Antibody variants against a strand-rich site on SecB

How can an antibody cover a patch of greasy side chains while satisfying the charges beside it? This site on the preprotein translocase subunit SecB from Bacteroidia sets exposed isoleucines among lysines, aspartates and asparagines, which are costly to bury without partners. All structures and outcomes here are computed predictions, not laboratory measurements.

Target: MEEQDKLESGFQINNMILLESSFKRINNVSFGDNIGNDLSINVDVNVKDKTIIVAEEVSVVQKFQETEQVNIKVKMVGIFDVIGNSTITDLNEFGRVNGAAIIFPYIREHITNLSLKGGIGPILLPPVNFTKLKQE

Starting antibody Fv: VH: QVQLVQSGAEVKKPGASVKVSCKASGYSFDLQFIHWVRQAPGQGLEWMGYIILEYGVAKYNEKFKGKATMTSDTSASTAYMELSSLRSDDTAVYYCARFDKDSHALYYWGQGTTVTVSS VL: DIVMTQSPSTLSASVGDRVTITCKASQSIDDDLAWYQQKPGKAPKLLISDASKLQSGVPSRFSGSGSGTEFTLTISSLQPDDFATYFCQQYYIIPWTFGQGTKLEIK

Structure prediction before any mutation:
């Protein structure tokens, strides 16, 4: 009972909001072995009152022979209500790792959907270890 | 320095709707959460939910889903709560309140808005 | 939902008395408990947060204690200004819930 209380620092998912969705491609997209997808992820955490707000932005730039042909940017905000009390440091860590990991599959699905509608085949984002982002 | 000023008392007939406002004053660098709490005559307090002014995103107590709709006007620093399909048991004082990070509780309260639903 | 049960519902006391109001939670809420004072026609006033943290400007005769499921509010020497209704409130998990209130009346 008491040990479970110590381990119950968590949150409830309140809402997920799409803030930005952009897809751009050139008219004649090339297919083949010389295509690379450059992935970048930015996570911002804001703890206010008893709520963790996580803004997650994922960008994909696809290049063919070093020339950009597809540019995708998706930004979502997750809103998580805190269960119990935790330190500000612990809440930021939960947001950066757990919150970001909860949001990421929604961004992954959205990017796949955009790429399919854009006629370039599915772009499927790889798994991401959020414990290793911003370790500096 | 934080003040919450609510709209005046309302008298409504059953089936009508009412919109209560809560204007927040005081400088803030951060997101503003406005909580709503109701108190029926001679009864206790009930937490109805909160709204984040800047996003217009609300979390409702399930008891009030479908009855209450929370909205905001960020430029006016004002939260709104609309009660629909009013019934006599919606008669209550409706408070807005703000959480204070140092107190870890609802420290700032509006003066309350009395809504009376009479047949 | 976490049910907050206060006792007694009404308490009669005299100026100078030591009074104790109890609040029980239906499950553990750690220390996430606040006490409010409310006078007729007025908004609630926060007295104590985190079960025992006295708010600035609240007289030191007010104190709170407890953790987990049982909590108390104590007024060590009752003053005329203390006759009011008192509510406990948990903020451990949404939905937040209040006790039904304890009316403190002059004897």
């Amino acid at each position: 009972m008491e040990e479970q209380d110590k381990l119950e620092s968590g949150f409830q998912i309140n809402n997920m909001i799409l803030l930005e969705s952009s897809f751009k491609r050139i008219n004649n997209v090339s297919f083949g072995d010389n295509i690379g997808n450059d992935l970048s992820i930015n996570v911002d955490v804001n703890v206010k009152d008893k709520t963790i707000i996580v803004a997650e932005e994922v960008s994909v730039v696809q290049k063919f022979q070093e020339t950009e042909q597809v540019n995708i940017k998706v930004k979502m905000v997750g809103i998580f209500d805190v269960i119990g009390n935790s330190t500000i440091t612990d809440l930021n860590e939960f947001g950066r790792v757990n919150g970001a990991a909860i949001i990421f599959p929604y961004i992954r699905e959205h990017i796949t959907n955009l790429s399919l509608k854009g006629g370039i085949g599915p772009i499927l984002l790889p798994p991401v270890n959020f414990t290793k982002l911003k370790q500096e | 320095q934080v003040q919450l000023v609510q709209s005046g008392a309302e008298v409504k007939k059953p089936g009508a709707s009412v919109k209560v406002s809560c204007k927040a004053s005081g400088y803030s660098f951060d997101l503003q959460f406005i909580h709503w709490v109701r108190q029926a005559p001679g009864q206790g307090l009930e937490w109805m939910g909160y709204i984040i002014l800047e996003y217009g995103v609300a979390k409702y107590n399930e008891k009030f889903k479908g009855k209450a709709t929370m909205t905001s006007d960020t430029s006016a620093s004002t939260a709104y709560m609309e009660l629909s399909s009013l019934r006599s048991d919606d008669t209550a004082v409706y408070y807005c309140a703000r959480f204070d990070k140092d107190s870890h509780a609802l420290y700032y309260w509006g003066q309350g808005t009395t809504v009376t639903v009479s047949s | 939902d976490i049910v907050m049960t206060q006792s007694p519902s009404t308490l009669s006391a005299s100026v100078g008395d030591r009074v104790t109001i109890t609040c029980k939670a239906s499950q553990s809420i750690d220390d996430d408990l606040a006490w409010y004072q409310q006078k007729p026609g007025k908004a609630p006033k926060l007295l104590i947060s985190d079960a025992s943290k006295l708010q600035s400007g609240v007289p030191s005769r007010f104190s709170g204690s407890g953790s987990g499921t049982e909590f108390t509010l104590t007024i060590s020497s009752l003053q005329p200004d203390d006759f009011a209704t008192y509510f406990c409130q948990q903020y451990y998990i949404i939905p937040w819930t209040f006790g039904q209130g304890t009316k403190l009346e002059i004897k």

Numbering runs sequentially along each chain rather than by an antibody scheme. Antibody residues are marked heavy or light, and all others belong to the target. Each candidate is made from, and compared with, the running best, initially the starting design.

Q: Heavy Asp30 rests against target Lys48, and heavy Valine's neighbours at position 57 are target Asn15, Ile17 and Ile79. What happens on mutating heavy aspartate 30 to tyrosine and heavy valine 57 to isoleucine?

A: The candidate comes out far behind in the prediction, with no reliable binding position. Added bulk may be responsible, but the mutations cannot be separated.

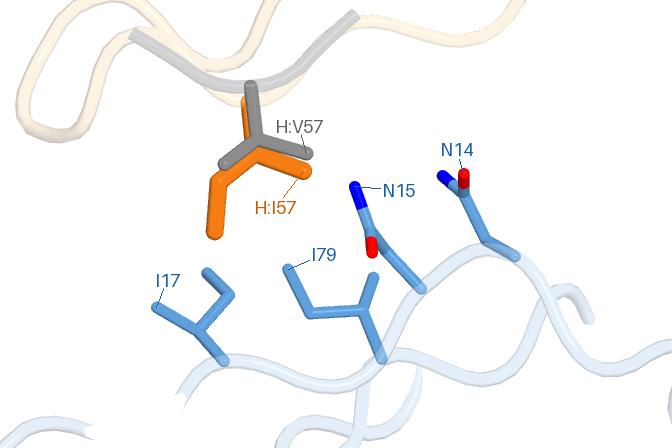
Heavy valine 57 to isoleucine, overlaid on the earlier pose, with the old side chain gray, the new one orange, and target Asn15, Ile17 and Ile79 blue. Here and below, any dashes link polar atoms that lie close in one sampled model; the text goes by what most predictions agree on, which may be fewer bonds.

Q: What about heavy phenylalanine 33 to isoleucine, heavy phenylalanine 99 to aspartate and light aspartate 32 to glutamate? Heavy Phe33 covers target Lys48, Asp49, Thr51 and Ile53, heavy Phe99 meets Asp49 and Lys50, and light Asp32 pairs with Lys50 while contacting Gly84 and Asn85.

A: Together they are predicted to be strongly deleterious. The complex is too uncertain to interpret, although an aspartate beside target Asp49 could be repelled.

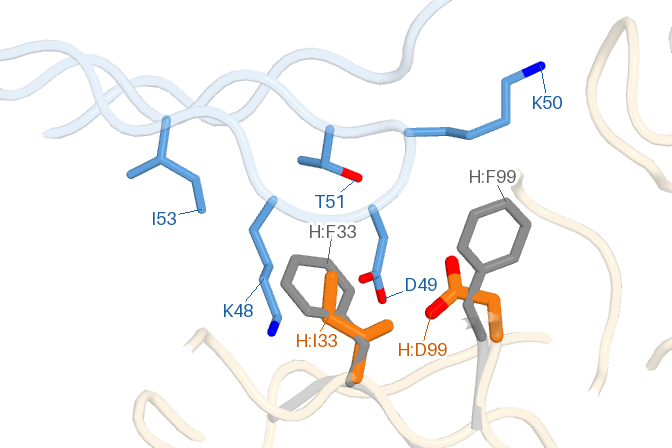
Heavy phenylalanine 33 to isoleucine and phenylalanine 99 to aspartate, overlaid on the earlier pose near target Lys48, Asp49 and Lys50.

Q: Heavy Leu31 touches target Ile53, while heavy Lys101 has no consistent partner. How do heavy leucine 31 to isoleucine and heavy lysine 101 to glutamate fare?

A: This is a far better predicted binder and becomes the running best. Heavy Ile31 reaches target Asn46 as well as Ile53. Heavy Glu101 lies against Lys48 and hydrogen-bonds to the Asp49 backbone, despite that residue's like charge. Broader packing, the charge reversal near Lys48, or both may explain the gain.

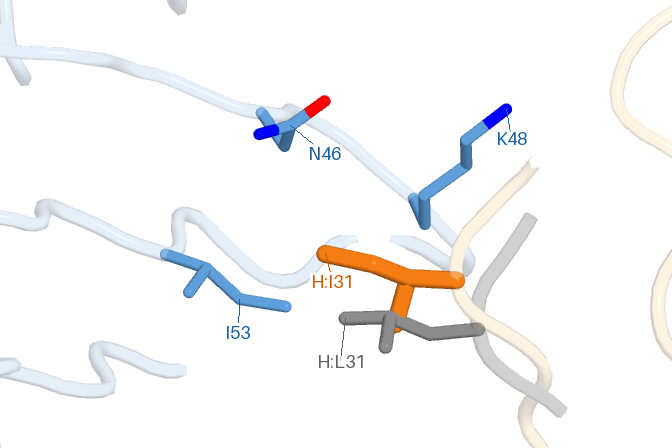
Heavy leucine 31 to isoleucine beside target Asn46, Lys48 and Ile53.

Q: What follows from heavy phenylalanine 33 to serine, heavy lysine 59 to threonine and light isoleucine 93 to valine? The originals touch the patch around target Asp49, Asn14 and Ile83, respectively.

A: The candidate underperforms in silico. Heavy Thr59 and light Val93 keep those partners, while heavy Ser33 trades the ring's packing for a hydrogen bond to Asp49. Lost nonpolar contact is a plausible cost, and heavy Tyr50 also swaps its bond to Asn14 for one to Thr51.

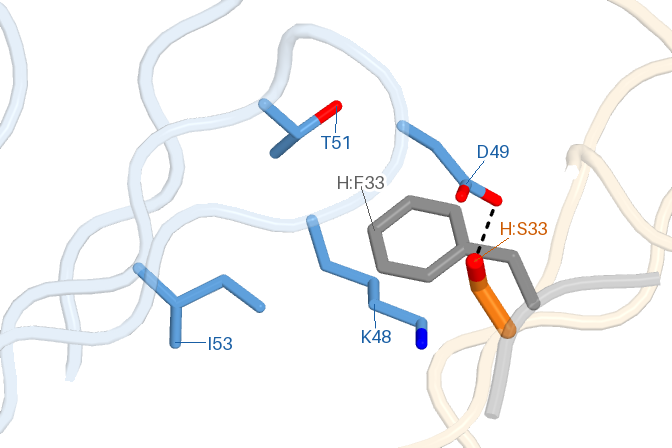
Heavy phenylalanine 33 to serine beside target Lys48, Asp49, Thr51 and Ile53.

Q: Heavy Val57 sits against target Asn15, Ile17 and Ile79, heavy Ala58 grazes Asn14, and heavy Phe99 covers Asp49. What of heavy valine 57 to leucine, alanine 58 to threonine and phenylalanine 99 to arginine?

A: They give a much poorer predicted binder. No dependable pose emerges, so contacts cannot identify the cause.

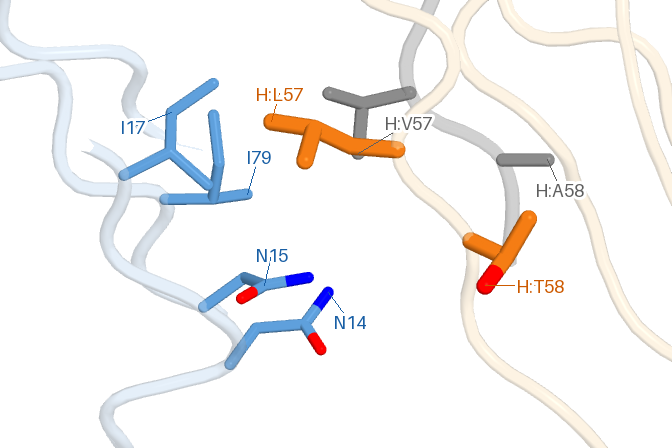
Heavy valine 57 to leucine and alanine 58 to threonine near target Asn14, Asn15, Ile17 and Ile79.

Q: How about heavy tyrosine 55 to valine with light tyrosine 92 to arginine? Heavy Tyr55 spans target Ile17, Leu19, Ile53 and Val77. Light Tyr92 lies on Ile83 and Gly84, bonding backbone to backbone with the latter.

A: The pair underperforms badly in silico and cannot be placed with confidence. Valine is probably too short to span the hydrophobic patch, and arginine may suit Ile83 poorly.

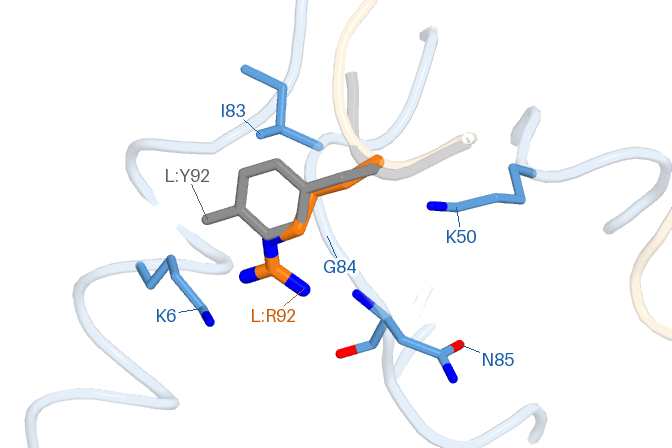
Light tyrosine 92 to arginine, overlaid on the earlier pose near target Ile83, Gly84 and Asn85.

Q: Heavy Tyr50 hydrogen-bonds to target Asn14 and Asp81, while heavy Ile52 and heavy Val57 share Ile79. What comes of heavy tyrosine 50 to lysine, isoleucine 52 to phenylalanine and valine 57 to leucine?

A: The set is predicted to be neutral and is not kept. Heavy Lys50 bonds to Thr51 and forms a salt bridge with Asp81, heavy Phe52 adds Ile53, and heavy Leu57 retains valine's partners. Heavy Ile31 and heavy Phe33 both lose Ile53, so gains and losses may cancel.

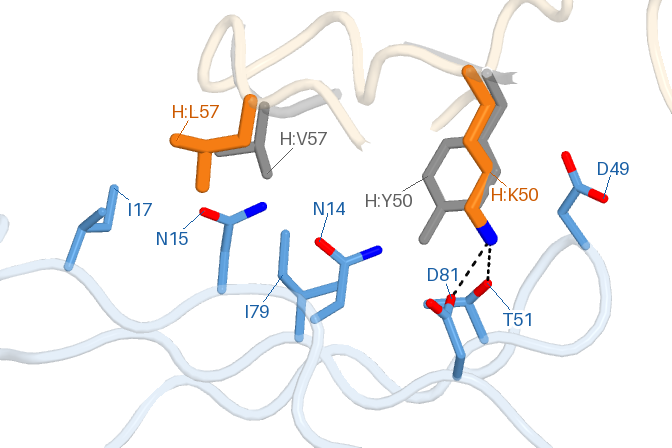
Heavy tyrosine 50 to lysine and valine 57 to leucine near target Ile17, Thr51, Ile79 and Asp81.

Q: Light Ile93 leans on target Ile83. What does light isoleucine 93 to glutamate do alone?

A: It comes out about level in the prediction, leaving the running best unchanged. Glutamate still touches Ile83, perhaps through its methylene groups, with the charge left in water.

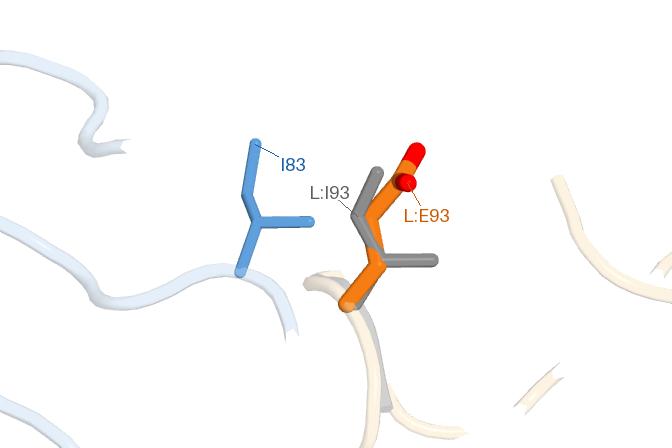
Light isoleucine 93 to glutamate beside target Ile83.

Q: What results from heavy histidine 35 to methionine, heavy isoleucine 52 to tryptophan and light tyrosine 92 to threonine? The histidine hydrogen-bonds to target Asp49, the isoleucine touches Ile79, and the tyrosine covers Ile83 and Gly84.

A: The candidate falls far behind in the prediction, without a trustworthy pose. Methionine's poor hydrogen bonding, tryptophan's bulk and threonine's short reach are all possible causes.

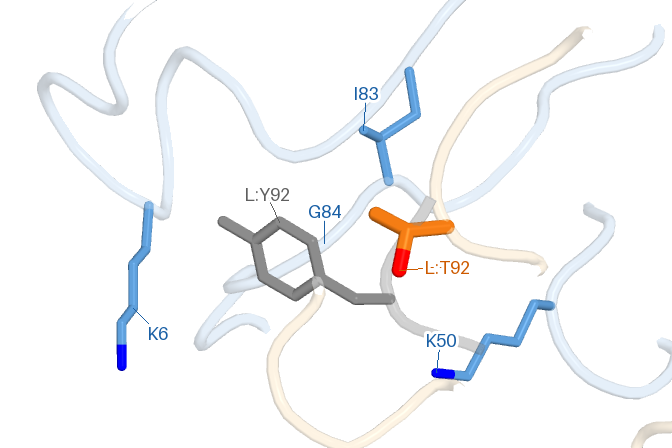
Light tyrosine 92 to threonine near target Lys50, Ile83 and Gly84.

Q: Heavy Phe33 contacts target Lys48, Asp49, Thr51 and Ile53. How does heavy phenylalanine 33 to isoleucine fare by itself?

A: It is predicted to be beneficial and is carried forward. Heavy Ile33 keeps all but Ile53, which heavy Ile52 picks up, although heavy Glu101 loses its Lys48 packing and its bond to Asp49. A compact hydrophobe may let neighbours settle closer. This suggests that the second candidate suffered from its other mutations, though the background differs.

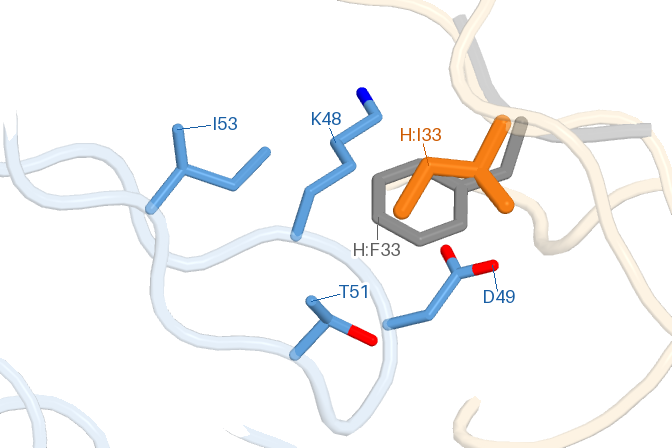
Heavy phenylalanine 33 to isoleucine beside target Lys48, Asp49, Thr51 and Ile53.

Q: Heavy Ile31 meets target Asn46 and Ile53, and heavy Phe99 rests on Asp49. What about heavy isoleucine 31 to valine with heavy phenylalanine 99 to aspartate?

A: This is a far poorer predicted binder, with no credible placement. Both candidates carrying heavy Asp99 fare badly, consistent with lost ring packing and charge repulsion, but neither isolates it.

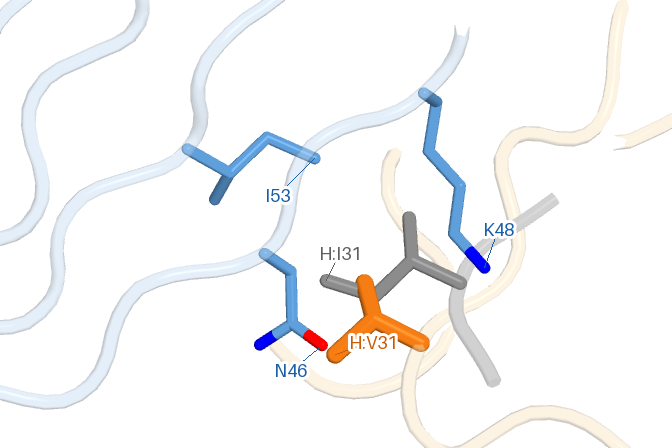
Heavy isoleucine 31 to valine beside target Asn46, Lys48 and Ile53.

Q: What happens with heavy phenylalanine 29 to serine, light aspartate 32 to glutamate and light isoleucine 94 to tyrosine? Heavy Phe29 lacks a stable target contact, light Asp32 pairs with target Lys50, and light Ile94 touches Asp81.

A: The candidate outperforms the running best in silico and replaces it. Heavy Ser29 hydrogen-bonds to Lys48, which loses a salt bridge with heavy Asp30. Light Glu32 holds Lys50 and reaches Gly84 and Asn85. Light Tyr94 lies on Asp81, which gains a salt bridge from heavy Lys59. Better polar pairing may be the reason, but no single mutation can be credited.

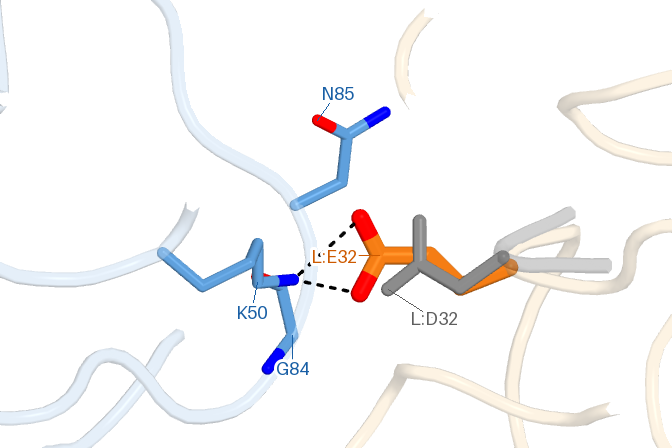
Light aspartate 32 to glutamate beside target Lys50, Gly84 and Asn85.

Q: Heavy Ile33 now touches target Lys48 and Asp49, heavy Val57 only brushes the area around Asn15, and heavy Lys59 pairs with Asp81. What of heavy isoleucine 33 to histidine, valine 57 to glutamine and lysine 59 to threonine?

A: The prediction puts them far behind. Heavy His33 keeps the same neighbours, while heavy Gln57 and heavy Thr59 hydrogen-bond to Asn15 and Asn14, respectively. Those bonds apparently cannot offset the lost salt bridge, a more polar heavy position 33, or both.

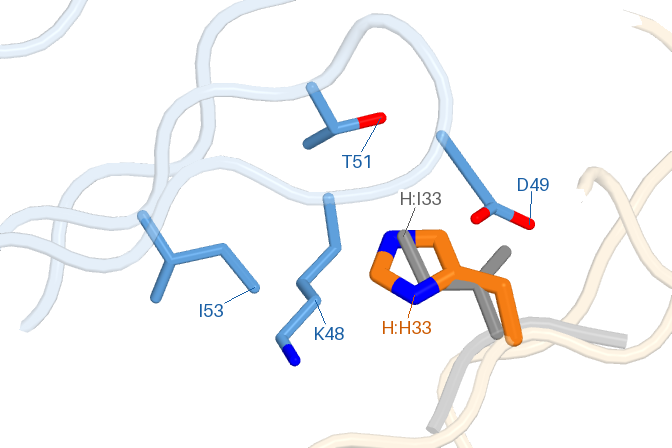
Heavy isoleucine 33 to histidine beside target Lys48, Asp49, Thr51 and Ile53.

Q: How do heavy isoleucine 33 to phenylalanine, heavy phenylalanine 99 to arginine and light tyrosine 94 to valine fare? The two heavy residues cover target Lys48 through Lys50, and the tyrosine covers Asp81.

A: They are predicted to be highly deleterious, even though heavy Arg99 forms a salt bridge with Asp49. Heavy Phe33 trades Asp49 for Thr51 and Ile53, and neither light Val94 nor heavy Tyr50 rests on Asp81. Lost packing may outweigh the new charge pairing.

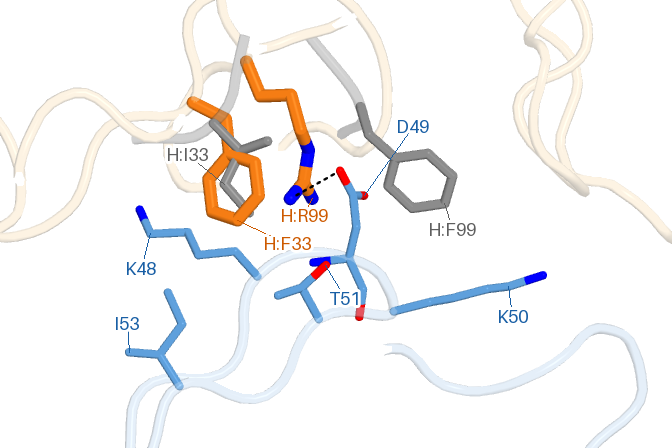
Heavy isoleucine 33 to phenylalanine and phenylalanine 99 to arginine near target Lys48, Asp49 and Lys50.

Q: Heavy Tyr50 bonds to target Asn14 and Asp81, heavy Ala58 skims Asn14, and light Tyr92 covers Ile83 and Gly84. What follows from heavy tyrosine 50 to isoleucine, heavy alanine 58 to lysine and light tyrosine 92 to histidine?

A: The candidate underperforms by a wide margin in silico. Heavy Ile50 merely grazes Thr51, heavy Lys58 adds little, and light His92 keeps Gly84 but loses Ile83. The missing hydrogen bonds and reduced packing are likely contributors.

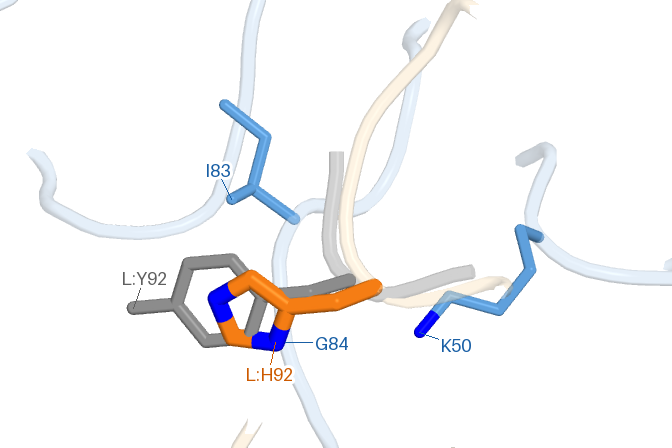
Light tyrosine 92 to histidine near target Lys50, Ile83 and Gly84.

The overall best is the twelfth candidate, a far better predicted binder than the start, with a confidently modelled interface. It carries heavy Ser29, Ile31, Ile33 and Glu101, and light Glu32 and Tyr94.

Final design: VH: QVQLVQSGAEVKKPGASVKVSCKASGYSSDIQIIHWVRQAPGQGLEWMGYIILEYGVAKYNEKFKGKATMTSDTSASTAYMELSSLRSDDTAVYYCARFDEDSHALYYWGQGTTVTVSS VL: DIVMTQSPSTLSASVGDRVTITCKASQSIDDELAWYQQKPGKAPKLLISDASKLQSGVPSRFSGSGSGTEFTLTISSLQPDDFATYFCQQYYIYPWTFGQGTKLEIK

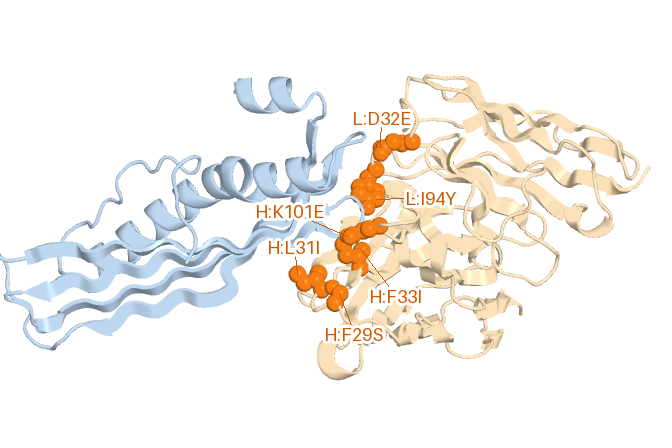
The whole final complex, with the target pale blue, the antibody pale orange and side chains that differ from the start as orange spheres.

The predictions favor nonpolar cover for this target's strands, with heavy Tyr55 and Ile52 over the patch around target Ile53, and light Tyr92 on Ile83. Around target Lys48 and Asp49 they favor isoleucine at heavy 33, the only gain isolated by a single mutation, alongside a branched hydrophobe at heavy 31 and an aromatic ring at heavy 99.

They also favor partners for the target's charges: heavy Ser29 for Lys48, heavy His35 for Asp49, an acid at light 32 for Lys50, and heavy Tyr50 and Lys59 for target Asp81, with light Tyr94 alongside. Light 93 tolerates a charge. Judging from combined mutations, the changes to avoid are a charge at heavy 99, a polar residue at heavy 33, a side chain unable to hydrogen-bond at heavy 50, and loss of the tyrosines at heavy 55 and light 92.